The target is a bacterial HTH ArsR-type domain-containing protein.

Target sequence: MTTVLPITDLQACCSPVTREVMDAGAAATLSRALKALADPARLRLLSMVSAHVDGEACVCDLTEPLGLSQPTVSHHLKVLVDAGFLTRSKRGTWAYYRLVPGALDQVAGLLANP

Starting binder sequence: SEREEFERYLRKLLRIFRRVSRRYGDEAAIAEVAAEYRRILARLSPAERHRFMAMMENFFFENFLTEDEDD

Here is the predicted structure of the unmutated complex.
């Protein structure tokens, strides 16, 4: 079993891929994060949540703009939550999603910042 | 009752997900669930659709993509 670090811990443990040799654990964590981002619908969802009022969106507001059914959107949101890019909270009947602060910046910094 | 009817629909969707996912993976299963979900919504009034969609989202997040098969 390989321990997978949260995305928010990558900067603490790891140098950008172009500056130092990356160990297997860090590579696995970054790979999982990149795989979660490698989908057009998931990129659009991240953008939509970020742009929503107060940076938080109900699943009810996300389905129609994407032209996808709710099960498909919920699947994508789960993938993003499990990868550490979104948090989910339930308020009464509906669930709301918010970006994890710094998660995208951490991944981008490992790829682009020499 | 409406709750009982909606719960029957949700259990049907979960059975479809589990059957298809085991053989063809989660993405294929979600596609089949989405098709049946659309057919269920077509039977419902606008007010019923709103309530069913809320139940579905919570049910989905708690049941469809859990790691129950790891237990």
């Amino acid at each position: 079993m390989t321990t997978v670090l949260p995305i928010t811990d990558l900067q603490a443990c790891c140098s950008p891929v172009t500056r130092e040799v990356m160990d297997a654990g860090a590579a696995a964590t970054l790979s999982r994060a990149l795989k979660a981002l490698a989908d057009p619908a998931r990129l659009r969802l991240l953008s939509m949540v970020s742009a929503h009022v107060d940076g938080e969106a109900c699943v009810c507001d996300l389905t129609e703009p994407l032209g996808l059914s709710q099960p498909t959107v919920s699947h994508h949101l789960k993938v993003l939550v499990d990868a550490g890019f979104l948090t989910r909270s339930k308020r009464g009947t509906w669930a709301y999603y918010r970006l994890v602060p710094g998660a995208l910046d951490q991944v981008a910094g490992l790829l682009a910042n020499p | 009752s409406e709750r009982e009817e909606f719960e029957r629909y949700l259990r049907k969707l979960l059975r479809i997900f589990r059957r298809v996912s085991r053989r063809y993976g989660d993405e294929a299963a979600i596609a089949e669930v989405a098709a049946e979900y659309r057919r269920i919504l077509a039977r419902l009034s606008p007010a019923e659709r709103h309530r069913f969609m809320a139940m579905m989202e919570n049910f989905f997040f708690e049941n469809f993509l859990t790691e129950d098969e790891d237990d």

All structures and binding effects described here were predicted by a model, and none was measured in an experiment.

The first candidate, F60Q+L65E, changed two hydrophobic residues of the starting binder. Phe60, in helix 3, lay against the target's Pro71, Ser74 and His75, while Leu65, in the following loop, touched its His75 and Lys78. By the model, this candidate was far less likely to bind. It could not be placed reliably on the target, perhaps because polar side chains covered this stretch of target helix poorly. The starting design remained the template, the best design so far and the basis for the next candidate.

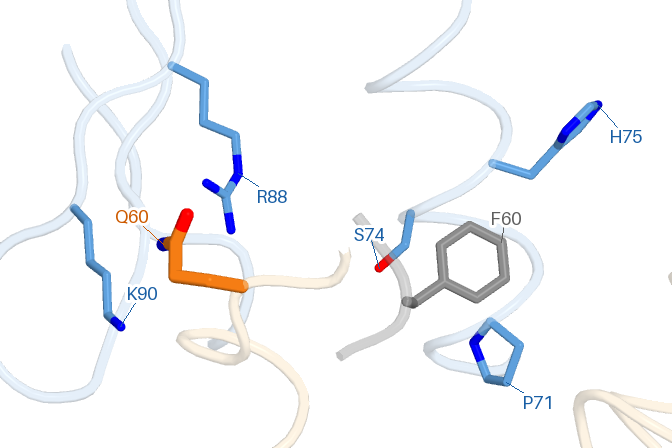
F60Q overlaid on the template's pose, with the old side chain in gray, the new one in orange, and target residues including Pro71, Ser74 and His75 in blue. Dashes in these pictures mark polar contacts in a single prediction; the text counts only contacts that most of the models share.

E27Q+F61R altered the binder's Glu27, which grazed target His75 from helix 2, and Phe61, which rested on target Lys78, Val81 and Arg88 from helix 3. The result was expected to be a much weaker binder and was dropped. No dependable bound arrangement emerged. An arginine between a lysine and another arginine would plausibly be repelled, although its effect was not separated from that of E27Q.

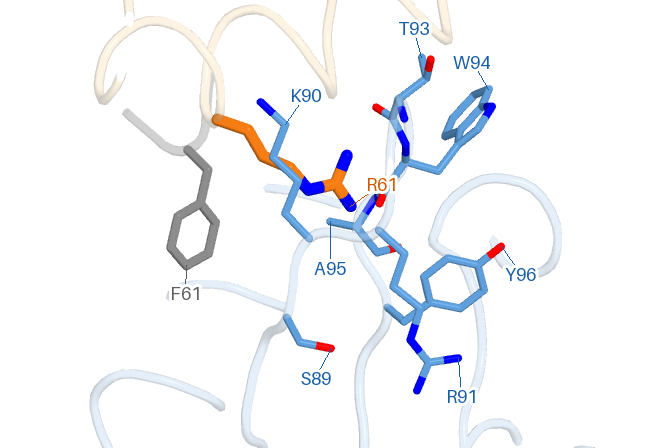
F61R overlaid on the template's pose, with target residues including Lys90, Thr93 and Trp94.

Next came E27F+E57L. Whereas Glu27 only brushed the target, the binder's Glu57 in helix 3 formed a salt bridge with target Arg88, hydrogen-bonded to Tyr97 and touched Val59. The model judged binding far less likely and found no convincing pose, so the template stayed. Leucine can make neither of those polar interactions, which may explain part of the loss.

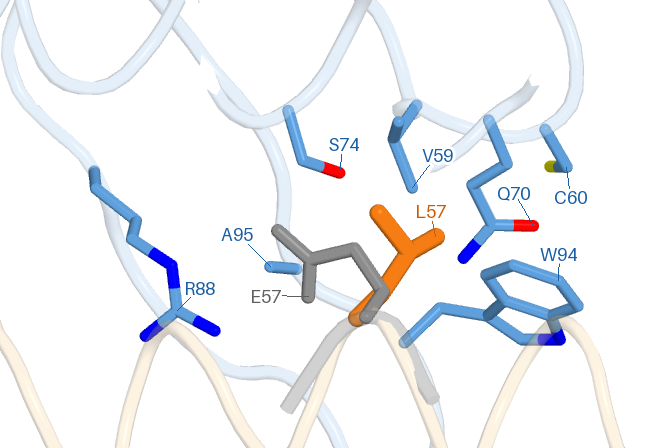
E57L superimposed on the template's pose, near target Val59, Ser74 and Arg88.

In A34D+H50E, the binder gave up Ala34 in helix 2, which skimmed the target's Ser69, Pro71 and Thr72, and His50 in helix 3, which leaned on its Trp94. This candidate was about as likely to bind as the template, by the model, and was not kept. Asp34 hydrogen-bonded to Ser69 and Thr72, but Glu50 hardly reached Trp94, and the binder's Tyr37 lost its hold on target Gln70. The gains and losses may have cancelled.

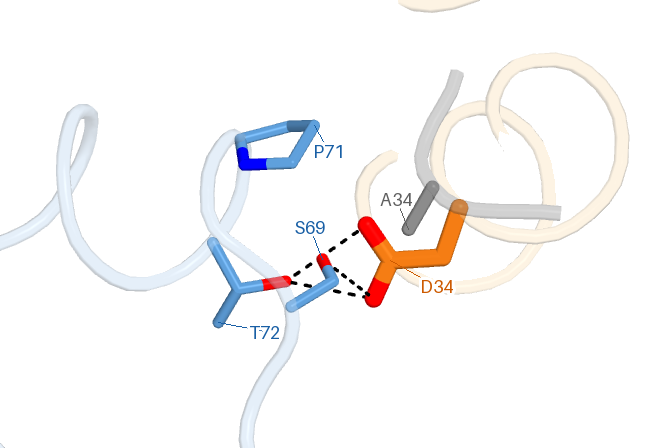
A34D beside the target's Ser69, Pro71 and Thr72.

D26V+R38E replaced Asp26 and Arg38, two residues of binder helix 2 with no lasting contact with the target. The candidate was expected to be a much stronger binder and became the template. Glu38 lay against target Ser69 and hydrogen-bonded to it, while Val26 just brushed target His75. Elsewhere, binder Phe60 reached target Lys78, and binder Tyr37 lost its hydrogen bond to Gln70. A carboxylate is a good acceptor for a serine hydroxyl, which offers one explanation, but the gain belonged to the pair.

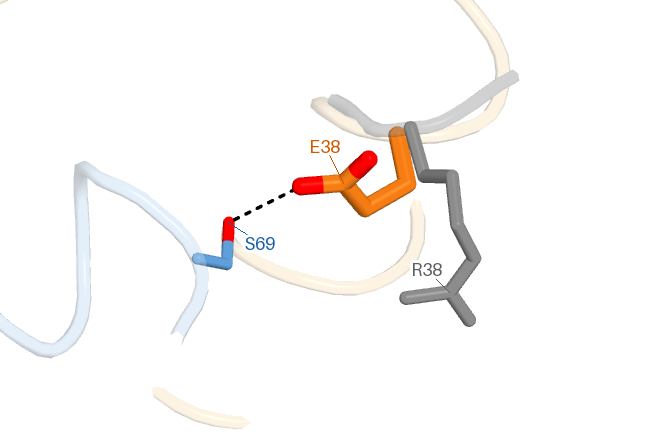
R38E and the target's Ser69.

E38L+E57N then exchanged two of the binder's glutamates: Glu38, the partner of target Ser69, and Glu57, which met target Val59, Arg88 and Tyr97. Binding became far less likely in the model, and both mutations were discarded. There was no trustworthy pose to inspect, but leucine's side chain cannot hydrogen-bond to serine, and the shorter, neutral asparagine cannot form a salt bridge.

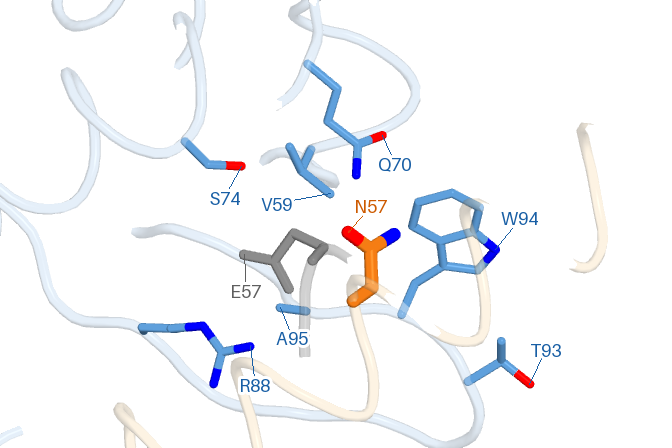
E57N laid over the template's pose, with target Val59, Ser74 and Arg88 among the residues shown.

Y37F+F61L involved two aromatic residues of the binder. Tyr37 in helix 2 sat against target Gln70 and Pro71, and Phe61, in this template, against target Lys78, Arg88 and Tyr97. A much weaker binder was expected, and the template was unchanged. The candidate docked differently, with Phe37 on the target's Ala38, Asp39 and Pro40, and Leu61 on its Leu34. The tyrosine hydroxyl, the ring at position 61, or both may have helped to favor the original site.

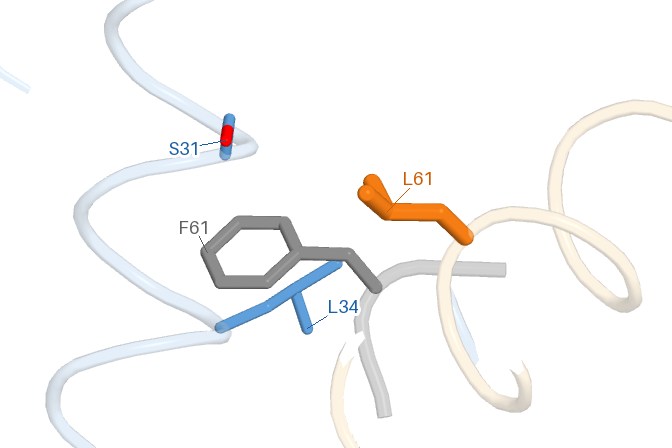
F61L with target Ser31 and Leu34, the template binder overlaid on the candidate's pose.

M56F+F61W lay entirely in binder helix 3, where Met56 touched target Pro71 and Phe61 touched target Lys78, Arg88 and Tyr97. By the model, this candidate was more likely to bind, and it took over as the template. Phe56 covered Gln70 as well as Pro71, and Trp61 lay across Lys78, Val81 and Arg88. Binder Tyr37 regained its hydrogen bond to Gln70, Glu57 gained one to target Ser74, and Met53 shifted its packing from target Gln70 to Trp94. Broad rings suit proline and the long carbon stems of lysine and arginine, so the two together probably improved the fit.

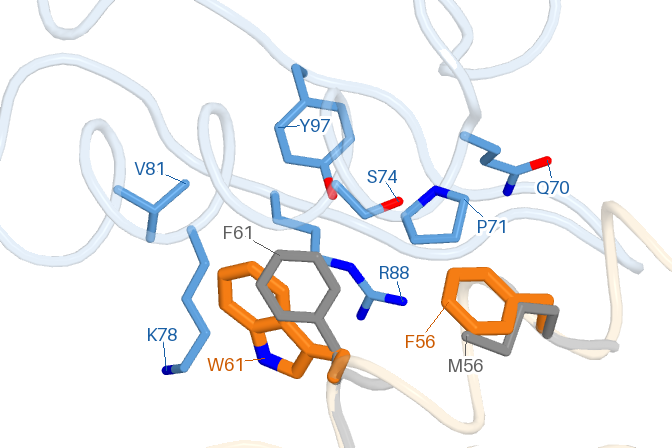
M56F+F61W with target residues including Gln70, Pro71, Lys78, Val81 and Arg88.

M53Q+L65Y followed. The binder's Met53, in helix 3, rested on target Trp94 and made a backbone hydrogen bond with Gln70, while its loop residue Leu65 touched target Lys78. The pair was expected to give a stronger binder and was carried forward. Gln53 kept the same contacts as methionine, and Tyr65 stayed on Lys78 while adding a hydrogen bond to target His75. Tyrosine's combination of a ring and a hydroxyl is a plausible reason, though Gln53 may also have contributed.

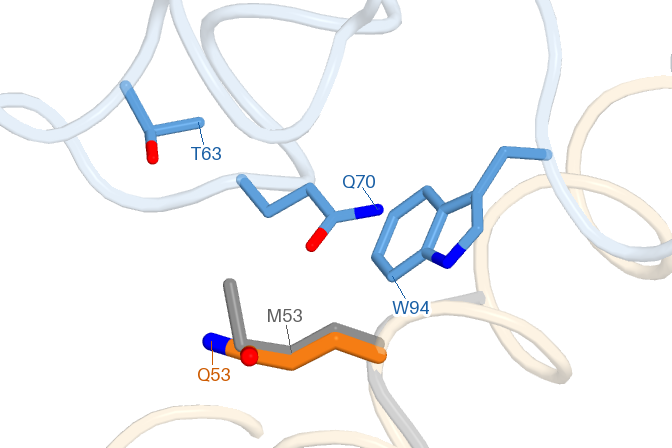
M53Q among the target's Thr63, Gln70 and Trp94.

V33F+F60Y enlarged the binder's Val33, which met target Pro71 from helix 2, and Phe60, which now lay on target Ser74 and His75. The model made this candidate far less likely to bind, and it was set aside. Phe33 still touched Pro71, while Tyr60 hydrogen-bonded to His75 and reached Lys78. Binder Tyr65 lost both of those partners as its neighbor Thr66 moved onto the target, and Glu38 lost its hydrogen bond to Ser69. The added bulk may have displaced more useful interactions than it created.

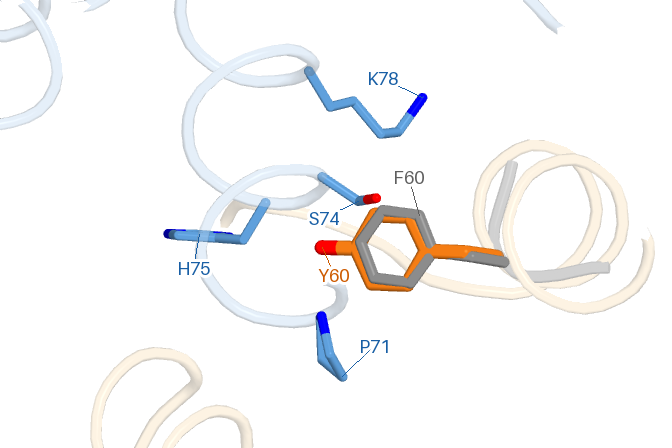
F60Y next to target Pro71, Ser74, His75 and Lys78.

N58D+W61F changed two residues in binder helix 3. Asn58 hydrogen-bonded to target Arg88 and the backbone of Thr93 and touched Lys90, while Trp61 covered target Lys78, Val81 and Arg88. Expected binding was essentially unchanged, so the template stood. Asp58 formed salt bridges with Arg88 and Lys90 but lacked the bond to Thr93, and Phe61 packed only against Arg88. Better charge pairing may have offset the smaller ring.

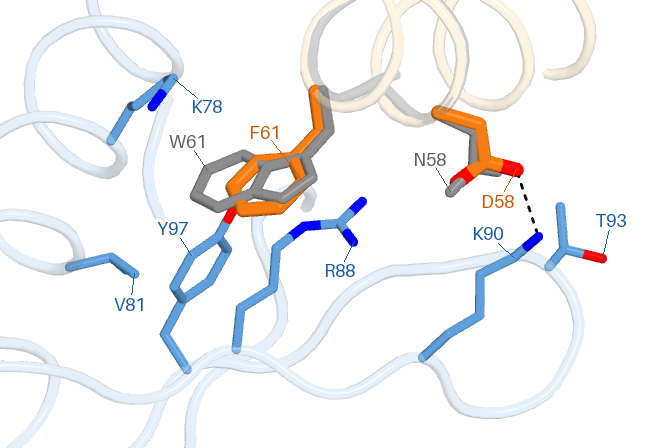
N58D+W61F with target residues including Lys78, Val81, Arg88, Lys90 and Thr93.

With I30L+E57H, the binder traded Ile30 in helix 2, which touched target Thr72 and His75, and Glu57, which by now touched target Val59 and Ala95, hydrogen-bonded to Ser74 and Tyr97, and paired with Arg88. This candidate was less likely to bind, by the model, and went no further. His57 preserved both hydrogen bonds but not the salt bridge, and Leu30 no longer reached Thr72. Either the missing charge or the altered branching at position 30 could have been responsible.

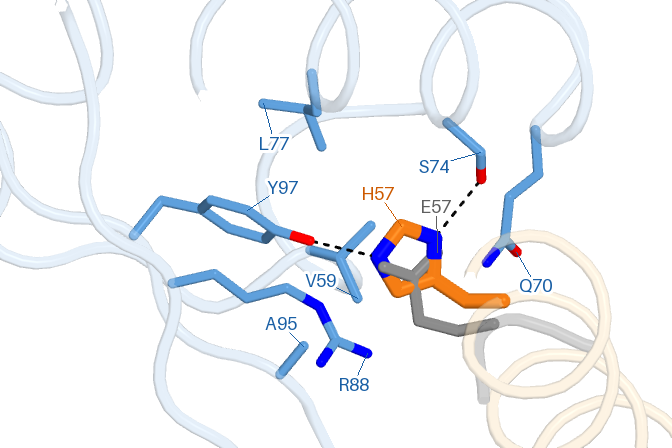
E57H amid target residues including Val59, Ser74, Arg88 and Tyr97.

V33E+F56A centered on the target's Pro71, which was contacted by both binder Val33 and binder Phe56, the latter also covering Gln70. The expectation was a much weaker binder, and neither mutation was retained. Glu33 remained against Pro71, but Ala56 only grazed Gln70, and the hydrogen bonds from binder Glu38 to Ser69 and Glu57 to Ser74 disappeared. Removing a ring and placing a charge beside proline probably left this nonpolar spot poorly matched, even though binder Phe60 now touched it.

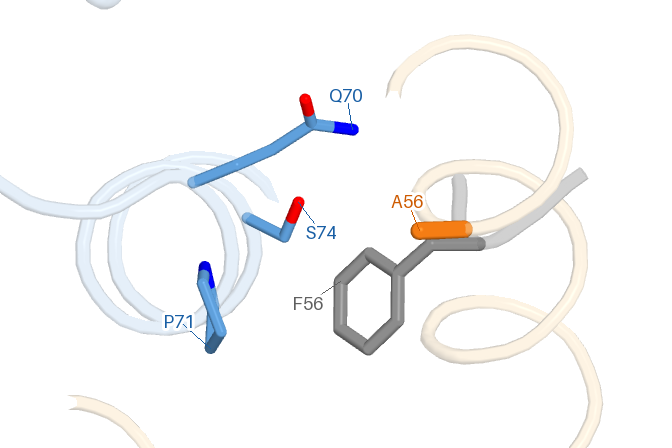
F56A beside target Gln70, Pro71 and Ser74.

E38R+Y65L restored two starting residues to the binder, replacing Glu38, bonded to target Ser69, and Tyr65, bonded to target His75 and resting on Lys78. Binding was less likely according to the model, so the template held. Arg38 made no lasting contact, and Leu65 kept only Lys78. That fitted the idea that at least one of the two hydrogen bonds mattered.

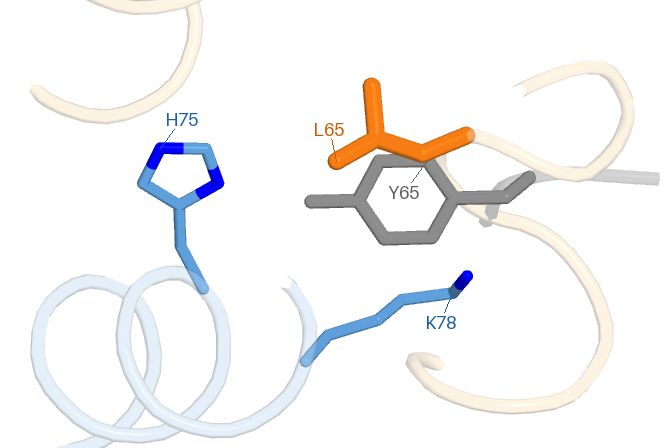
Y65L with the target's His75 and Lys78.

In E57F+Y65R, the binder residues replaced were Glu57, with its polar links to target Ser74, Arg88 and Tyr97, and Tyr65, with its contacts to target His75 and Lys78. This candidate was expected to be a weaker binder and was not adopted. Phe57 packed against target Val59, Ala95 and Tyr97 without any polar bonds, Arg65 found no steady partner, and binder Glu38 lost its hydrogen bond to Ser69. Packing may have only partly replaced glutamate's interactions, and Lys78 may have repelled the arginine.

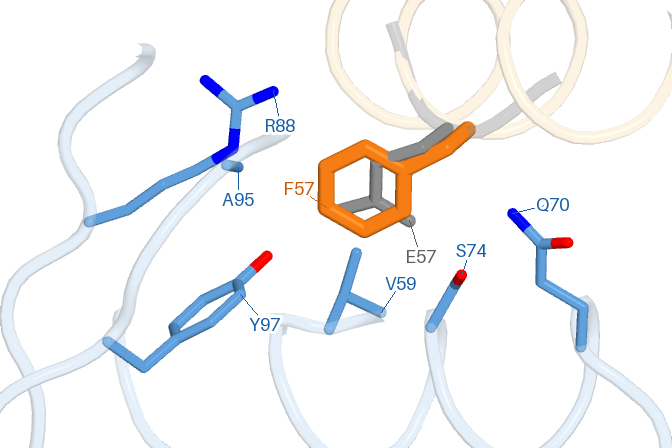
E57F among target residues including Val59, Arg88, Ala95 and Tyr97.

F60N+Y65L removed two binder rings around target His75: Phe60, which also touched Ser74, and Tyr65, which also touched Lys78. By the model, the candidate was far less likely to bind, and it was rejected. It had no reliable pose. Since Leu65 had been compatible with a defined pose in earlier designs, the small, polar Asn60 was the likelier cause.

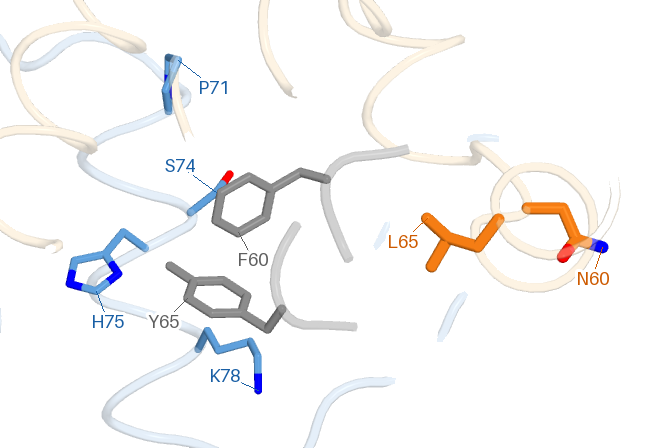
F60N+Y65L overlaid on the template's pose, with target Pro71, Ser74, His75 and Lys78.

The best design overall carried D26V+R38E+M53Q+M56F+F61W+L65Y. It had a confidently predicted interface and was expected to be a much stronger binder than the start.

Final binder sequence: SEREEFERYLRKLLRIFRRVSRRYGVEAAIAEVAAEYERILARLSPAERHRFQAMFENFFWENFYTEDEDD

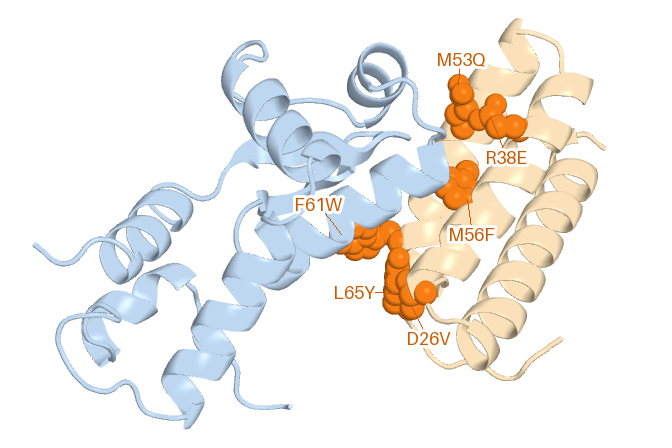
The whole final complex, with the target in pale blue, the binder in pale orange and the side chains that differ from the start as orange spheres.

Because mutations always came in pairs, the preferences of single positions are inferences. The predictions favored a nonpolar, largely aromatic binder face along the target helix running through Gln70 to Val81: Ile30 on Thr72 and His75, Val33, Tyr37 and Phe56 around Pro71, Phe60 on Ser74 and His75, and tryptophan or phenylalanine at 61 between that helix and Arg88. They also favored well-placed polar groups on the binder: Glu57 for the target's Ser74, Arg88 and Tyr97, asparagine or aspartate at 58 for Arg88 and Lys90, Glu38 for Ser69, and Tyr65 for His75.

The predictions went against candidates that replaced binder Glu57, made position 60 more polar, shrank position 56, or put bulk or charge at 33. They likewise disfavored those with leucine at 61, or with arginine at 61 or 65, close to the target's positively charged Lys78.